A protein surface that mixes charged and nonpolar groups poses a chemical problem: a binder must cover the nonpolar parts without stranding charges away from water. The site considered here, on a putative bacterial pterin-4-alpha-carbinolamine dehydratase, is a largely helical surface where glutamate, arginine and lysine lie among leucine, alanine and phenylalanine. All structures and binding outcomes below are computed rather than measured.

Target sequence: MRLSEAEVRERLKGLPGWTYTGGRIEKRYPFRAFTDGLAFVNRVAAIAEALDHHPDVLLQYGSVTLMCTTHSEKGVTEKDFELAARCELALAEE

Starting minibinder, 93 residues: SEAETRRKAKKLHREGIALLKELKQLVKKYPRDSKALYIISVLLQVYIAWLKEYAKNKKVAKLLRRVKRYHKKVKKILARAIEEEAEEAERNN

Computed backbone of the complex, before any changes:
């Protein structure tokens, strides 16, 4: 079920660096080495496969951007927050 | 359909018990880390929302009450972690 803008913004308080833009939540992660960014993308892919919910991923020199939305709901849902939270937790555990 | 709803409720209940156990273990691992506790609180909020969708099922309703109680506990732990971090920052200045 699609979340309201107010619900999204409240949930974002728990996810530093994540923003709400254009019906998606997203975060840009800086990495000094391109291969570190690629390794992060592979970890995100494993999480996405386990949750059966996948982000758009932009791998650039110096960063990875994750963009999460639920296309079937035309907006942000709880699945997007689960994915974002799991990615953040994976980084915290490193 | 009602059959689909029942299957989803049964799956959610089984997975929800495992998820609550996992999150309790993470809180034990990071009891003074406000960033980790915020993330765990977001996951608990997601889980509460999903359980509410199936709260007509008695087992799911019972689990929902347990998870809501635990979320309140996590918010208290988080508040203390924030206070401790602020006190530590003040001492180091």
């Amino acid at each position: 079920m699609r979340l309201s803008e107010a619900e999204v913004r409240e949930r974002l308080k728990g996810l530093p660096g994540w923003t709400y833009t254009g019906g998606r939540i997203e975060k840009r992660y800086p990495f000094r080495a391109f291969t570190d960014g690629l390794a992060f993308v592979n970890r995100v892919a494993a999480i996405a496969e386990a949750l059966d919910h996948h982000p758009d991923v932009l791998l650039q020199y110096g960063s990875v951007t994750l963009m999460c939305t639920t296309h079937s709901e035309k907006g942000v849902t709880e699945k997007d927050f689960e994915l974002a939270a799991r990615c953040e937790l994976a980084l915290a555990e490193e | 359909s009602e059959a689909e709803t029942r299957r989803k409720a049964k799956k959610l209940h089984r997975e929800g018990i495992a998820l609550l156990k996992e999150l309790k273990q993470l809180v034990k691992k990071y009891p003074r880390d406000s960033k980790a506790l915020y993330i765990i609180s977001v996951l608990l909020q997601v889980y509460i929302a999903w359980l509410k969708e199936y709260a007509k099922n008695k087992k799911v309703a019972k689990l929902l009450r347990r998870v809501k109680r635990y979320h309140k506990k996590v918010k208290k732990i988080l508040a203390r972690a924030i206070e401790e971090e602020a006190e530590e920052a003040e001492r180091n200045n």

Each variant is compared with the baseline, the best design up to that point, beginning with this sequence.

## Variant 1

Mutating I to K at position 39 and V to D at position 46 sharply lowers predicted affinity. Both sit on binder helix 2, where I39 rests against target A85, E88 and L89, and V46 against target E78 and F81. The variant has no reliable pose. Burying new charges is a plausible cost, although the two effects cannot be separated.

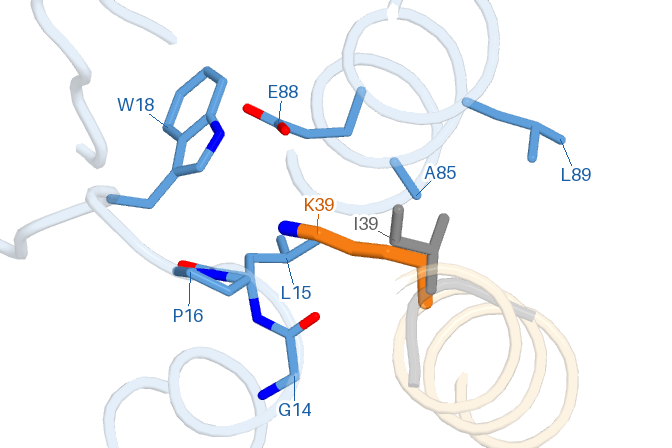
I to K at position 39, overlaid on the baseline pose near target A85, E88 and L89, with the old side chain gray, the new one orange and target residues blue. Dashes in these pictures mark polar contacts in a single prediction; the text counts only contacts that most of the models share.

## Variant 2

With W to A at position 50, computed binding goes down steeply. On helix 2, W50 covers target E78, K79 and E82, whereas alanine makes no lasting contact. Binder V42 also loses target F81. A methyl group is probably too small to reach the carbon stems of these charged side chains.

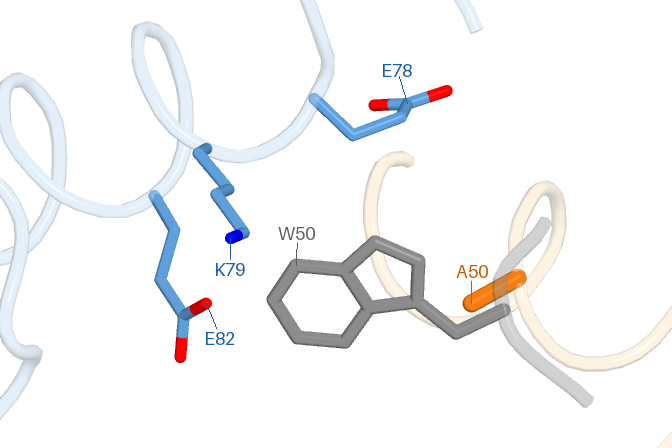
W to A at position 50, beside target E78, K79 and E82.

## Variant 3

The combination of L to F at position 26 and L to I at position 43 greatly underperforms in silico. In the baseline, L26 on helix 1 grazes target L89 and E93, while L43 on helix 2 lies against target E82, A85 and R86. No dependable complex is predicted. Both mutations preserve hydrophobicity, which suggests a problem of shape.

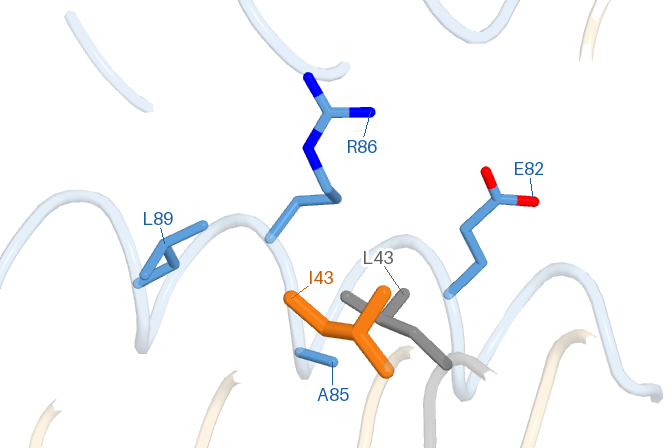
L to I at position 43, with target E82, A85, R86 and L89.

## Variant 4

Changing E to D at position 22 and Q to W at position 45 makes predicted affinity much lower. Beforehand, E22 on helix 1 forms a salt bridge with target R86, and Q45 on helix 2 leans on target R11. Aspartate may be too short, or tryptophan too bulky, but the variant's placement is too uncertain to tell.

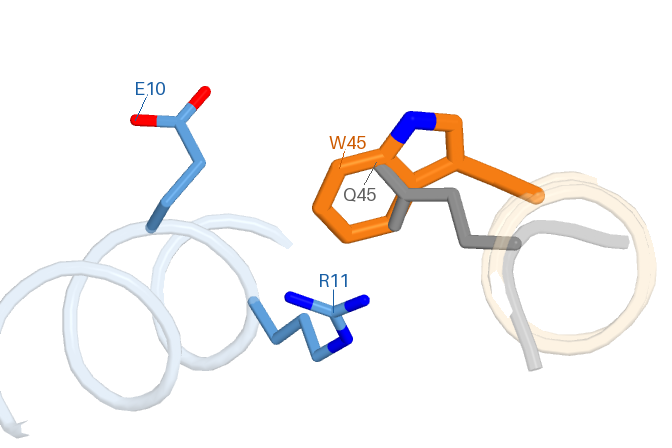
Q to W at position 45, near target E10 and R11.

## Variant 5

After mutation of W to Y at position 50, predicted affinity increases greatly. Tyrosine gives up target K79 but stays against E78 and E82, adding a hydrogen bond to the latter. Its likely advantage is an aromatic face combined with a hydroxyl suited to a carboxylate. Binder V46 gains target E82, while binder V42 loses target F81 as in variant 2, so that loss alone seems a poor guide to the outcome. Y50 is carried forward.

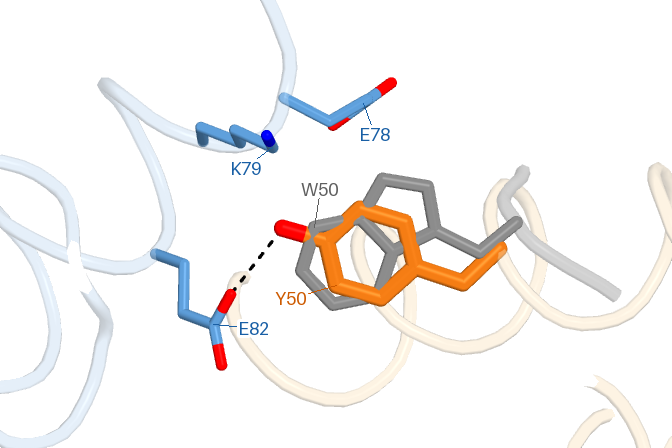
W to Y at position 50, beside target E78, K79 and E82.

## Variant 6

For I to F at position 39 with L to H at position 43, computed binding goes far down. The original aliphatic side chains both meet target A85, and the variant cannot be placed with confidence. Rigid rings may fit this shared patch poorly, and histidine also adds polarity.

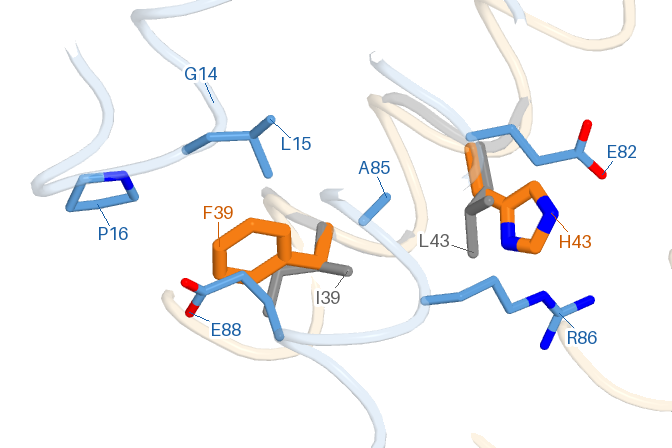
I to F at position 39 and L to H at position 43, overlaid on the baseline pose near target E82, A85, R86 and E88.

## Variant 7

A variant with A to V at position 36 and Q to E at position 45 outperforms the baseline in silico. On helix 2, A36 has no persistent partner, while valine brushes target L89 and A92. Binder E45 keeps glutamine's packing against target R11 and adds a salt bridge. Charge pairing is a plausible explanation, though valine may contribute. Both mutations join Y50 in the baseline.

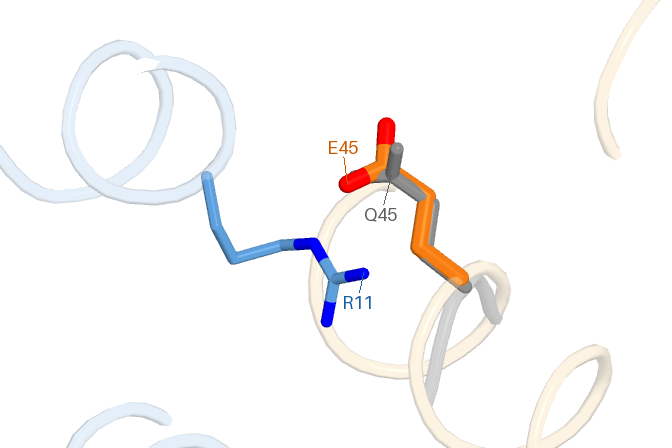
Q to E at position 45, next to target R11.

## Variant 8

Predicted affinity decreases with E to Q at position 45 and V to Y at position 46. Position 45 loses its hold on target R11, salt bridge included. Binder Y46 keeps target F81, trades E78 and E82 for R11, L15 and A85, and hydrogen bonds to the R11 backbone. Binder V42 meanwhile loses target R11 and L15, and binder K11 approaches the like charge of target K79. The new contacts apparently fail to offset these costs.

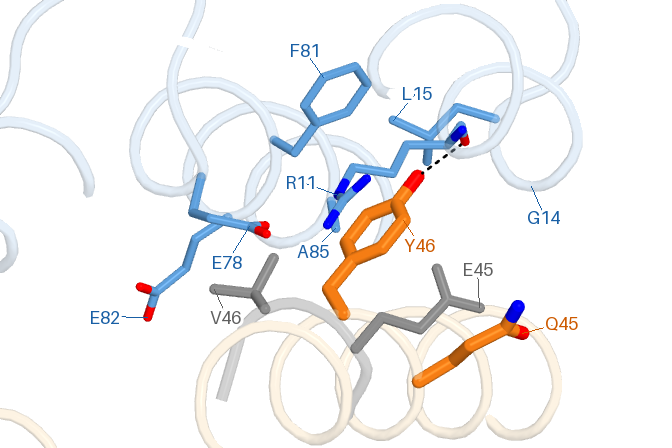
V to Y at position 46 and E to Q at position 45, with target R11, L15, F81 and A85.

## Variant 9

Mutating Y to Q at position 50 sends computed binding sharply down. Glutamine still hydrogen bonds to target E82 but lacks the ring's packing against E78 and E82. The hydrogen bond alone therefore appears insufficient.

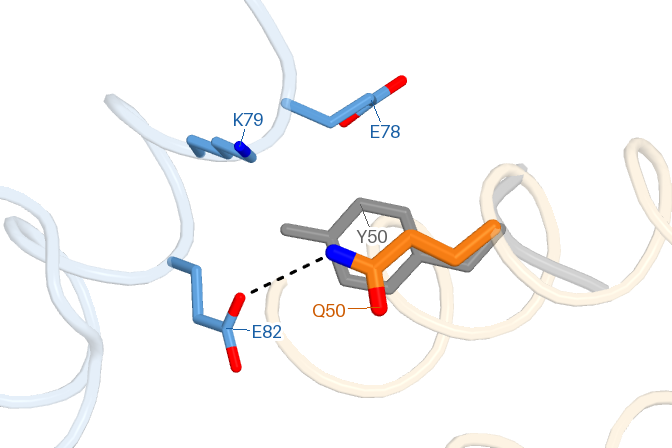
Y to Q at position 50, beside target E78, K79 and E82.

## Variant 10

With I to W at position 39 and V to K at position 46, predicted affinity is far lower. No trustworthy pose emerges. Tryptophan may crowd the space that isoleucine fills beside target A85 and L89, and lysine brings a charge to where valine meets target F81.

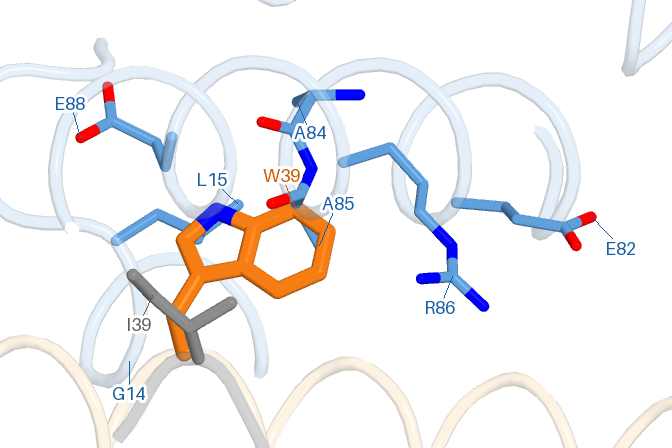
I to W at position 39, overlaid on the baseline pose near target G14, L15, A85 and E88.

## Variant 11

The pairing of V to N at position 46 and Y to N at position 50 underperforms in silico by a wide margin. Binder N46 exchanges packing against target E78, F81 and E82 for a hydrogen bond to R11. Binder N50 retains only target E78, and binder V42 loses target R11 and L15. Small amides seem to be poor substitutes for the nonpolar surface removed.

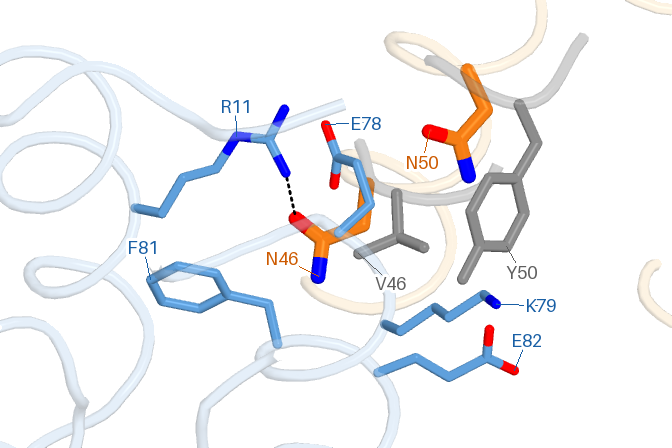
V to N at position 46 and Y to N at position 50, with target R11, E78, F81 and E82.

## Variant 12

Introducing I to Y at position 39 and E to Y at position 45 greatly decreases predicted affinity. Binder Y39 leaves target A85, reaches L15 and hydrogen bonds to E88. Binder Y45 still lies along target R11 but cannot form the salt bridge, and binder V42 loses target R11 and L15. The missing charge, the added bulk or both may be responsible.

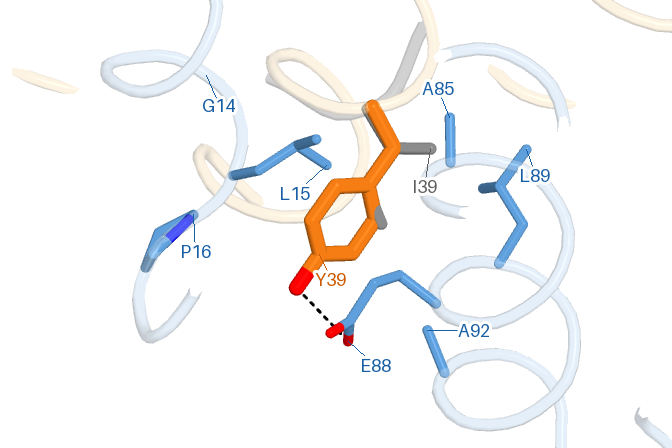
I to Y at position 39, among target L15, A85, E88 and L89.

## Variant 13

Computed binding goes down with Y to K at position 50. Lysine forms a salt bridge with target E82 in place of tyrosine's packing and hydrogen bond. The penalty is milder than with glutamine, suggesting that a complementary charge partly compensates for the ring.

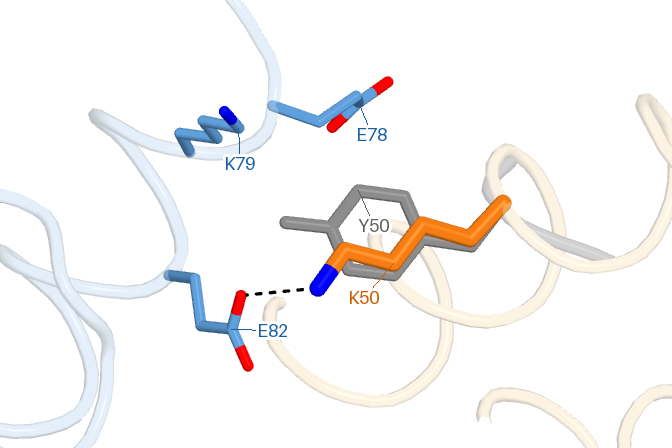
Y to K at position 50, beside target E78, K79 and E82.

## Variant 14

With I to P at position 39, predicted affinity is higher. Proline keeps the contacts with target A85, E88 and L89, while binder L26, V36 and Y38 gain packing against target E93, A92 and P16, respectively. Proline often disrupts helices, but it may be tolerated this early in helix 2, where its compact ring could let neighbors settle closer. P39 enters the baseline.

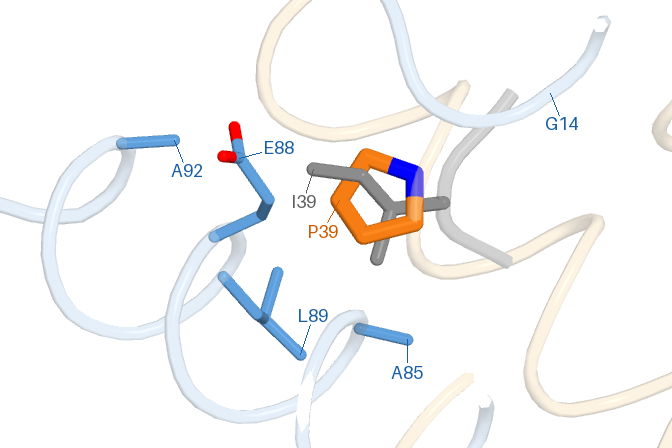
I to P at position 39, with target A85, E88, L89 and A92.

## Variant 15

Mutating Y to A at position 38 and P to N at position 39 leaves predicted affinity much lower. On helix 2, Y38 spans target G14 and the loop residue P16, whereas alanine reaches only G14. Binder N39 loses target A85, and binder L26 and V36 lose target L89 and A92, respectively. This general thinning of the packing probably explains the drop.

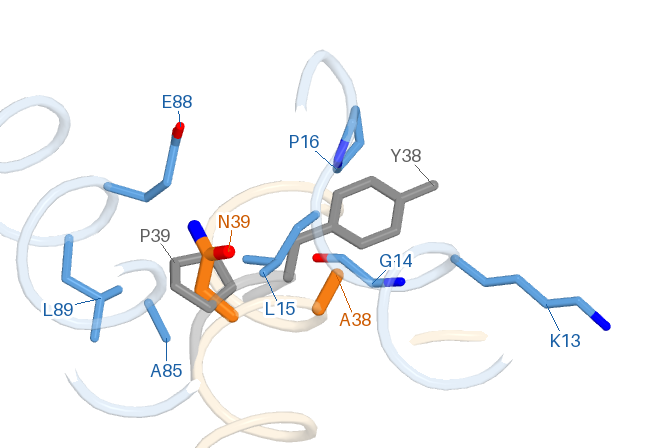
Y to A at position 38 and P to N at position 39, near target G14, P16, A85 and L89.

## Variant 16

Computed binding is essentially unchanged by E to K at position 53. On helix 2, the glutamate has no stable target contact, and lysine only skims target M1. The position seems too peripheral for the charge reversal to matter, and the baseline keeps E53.

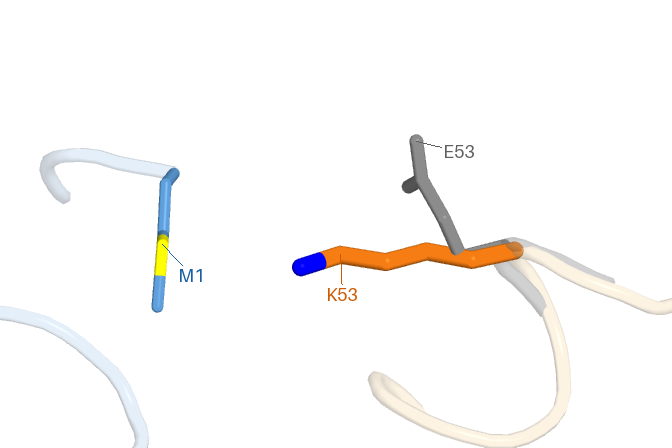
E to K at position 53, near target M1.

## Variant 17

A variant carrying L to W at position 43 and E to D at position 45 strongly underperforms in silico. Despite its size, tryptophan only grazes leucine's partners, target E82, A85 and R86. The shorter aspartate scarcely reaches target R11, and binder E22 loses its pairing with target R86. Weaker packing and the loss of both salt bridges are the likely causes.

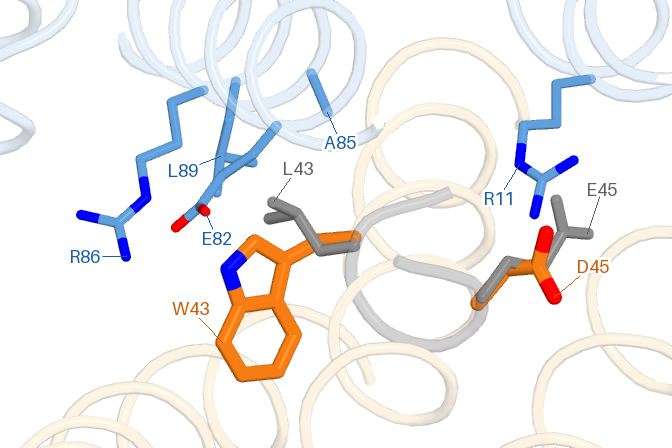
L to W at position 43 and E to D at position 45, with target R11, E82, A85 and R86.

## Variant 18

With H to R at position 13 and P to L at position 39, predicted affinity decreases. Binder position 13, on helix 1, makes no sustained target contact in either form. Leucine keeps proline's partners, but the packing gained by binder L26, V36 and Y38 in variant 14 disappears. New contacts, including a hydrogen bond from binder Y47 to target E82, apparently do not compensate. This points toward position 39 without isolating it.

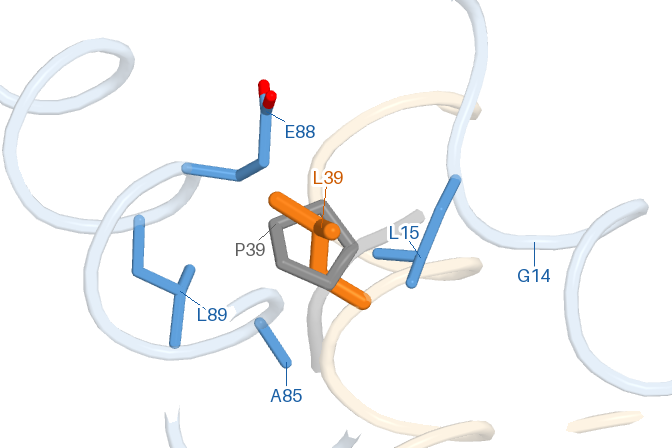
P to L at position 39, among target A85, E88 and L89.

## Variant 19

Combining L to Q at position 43 with Y to A at position 50 drives computed binding far down. Neither new side chain holds a target contact, whereas both predecessors meet target E82 and its neighbors. The binder shifts, and its E22 loses the salt bridge to target R86, consistent with the removal of packing that seats helix 2.

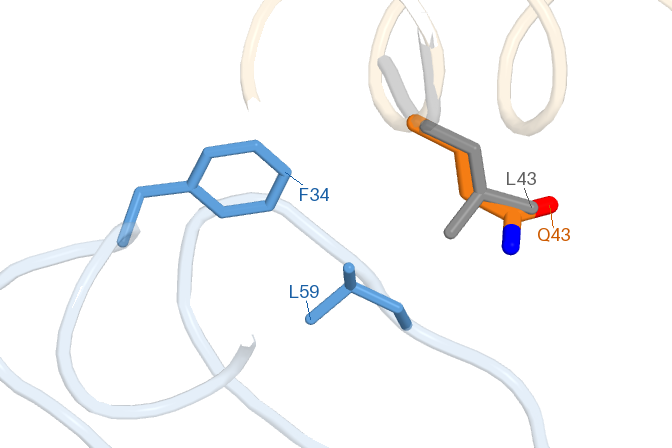
L to Q at position 43, with the baseline binder overlaid on the new pose and target F34 and L59 drawn.

## The resulting design

The best design is variant 14, whose predicted affinity is far higher than that of the start and whose interface is modelled with confidence. It carries A to V at position 36, I to P at position 39, Q to E at position 45 and W to Y at position 50.

Final sequence: SEAETRRKAKKLHREGIALLKELKQLVKKYPRDSKVLYPISVLLEVYIAYLKEYAKNKKVAKLLRRVKRYHKKVKKILARAIEEEAEEAERNN

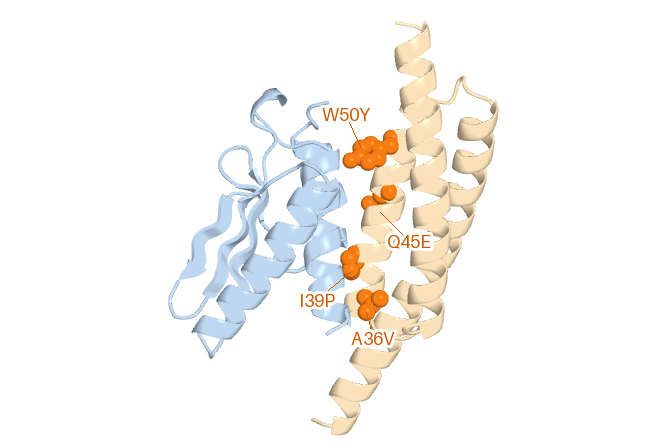
The final complex, with the target pale blue, the binder pale orange and side chains that differ from the start as orange spheres.

The predictions favor a binder helix with compact nonpolar side chains at the center of the interface. Binder P39, V42, L43 and V46 together cover target L15, F81, A85 and L89 and adjoining charged residues. At position 50 the preferred residue is tyrosine, which both packs against the target's acidic patch and hydrogen bonds to its E82.

Around this center, the favored design pairs binder E45 with target R11 and binder E22 with target R86, while binder L26, V36 and Y38 extend the packing. Among these interface positions, the evidence is firmest at 39 and 50, where single mutations isolate the effect; the other preferences rest on paired mutations or modelled contacts.

The predictions disfavor removing the ring at position 50 and, with the same caution about paired mutations, placing charged, polar or aromatic side chains at positions 39, 43 and 46, or shortening either glutamate. Even the shape of L43 may matter. Overall, they favor hydrogen bonds and salt bridges that add to close packing over those that replace it.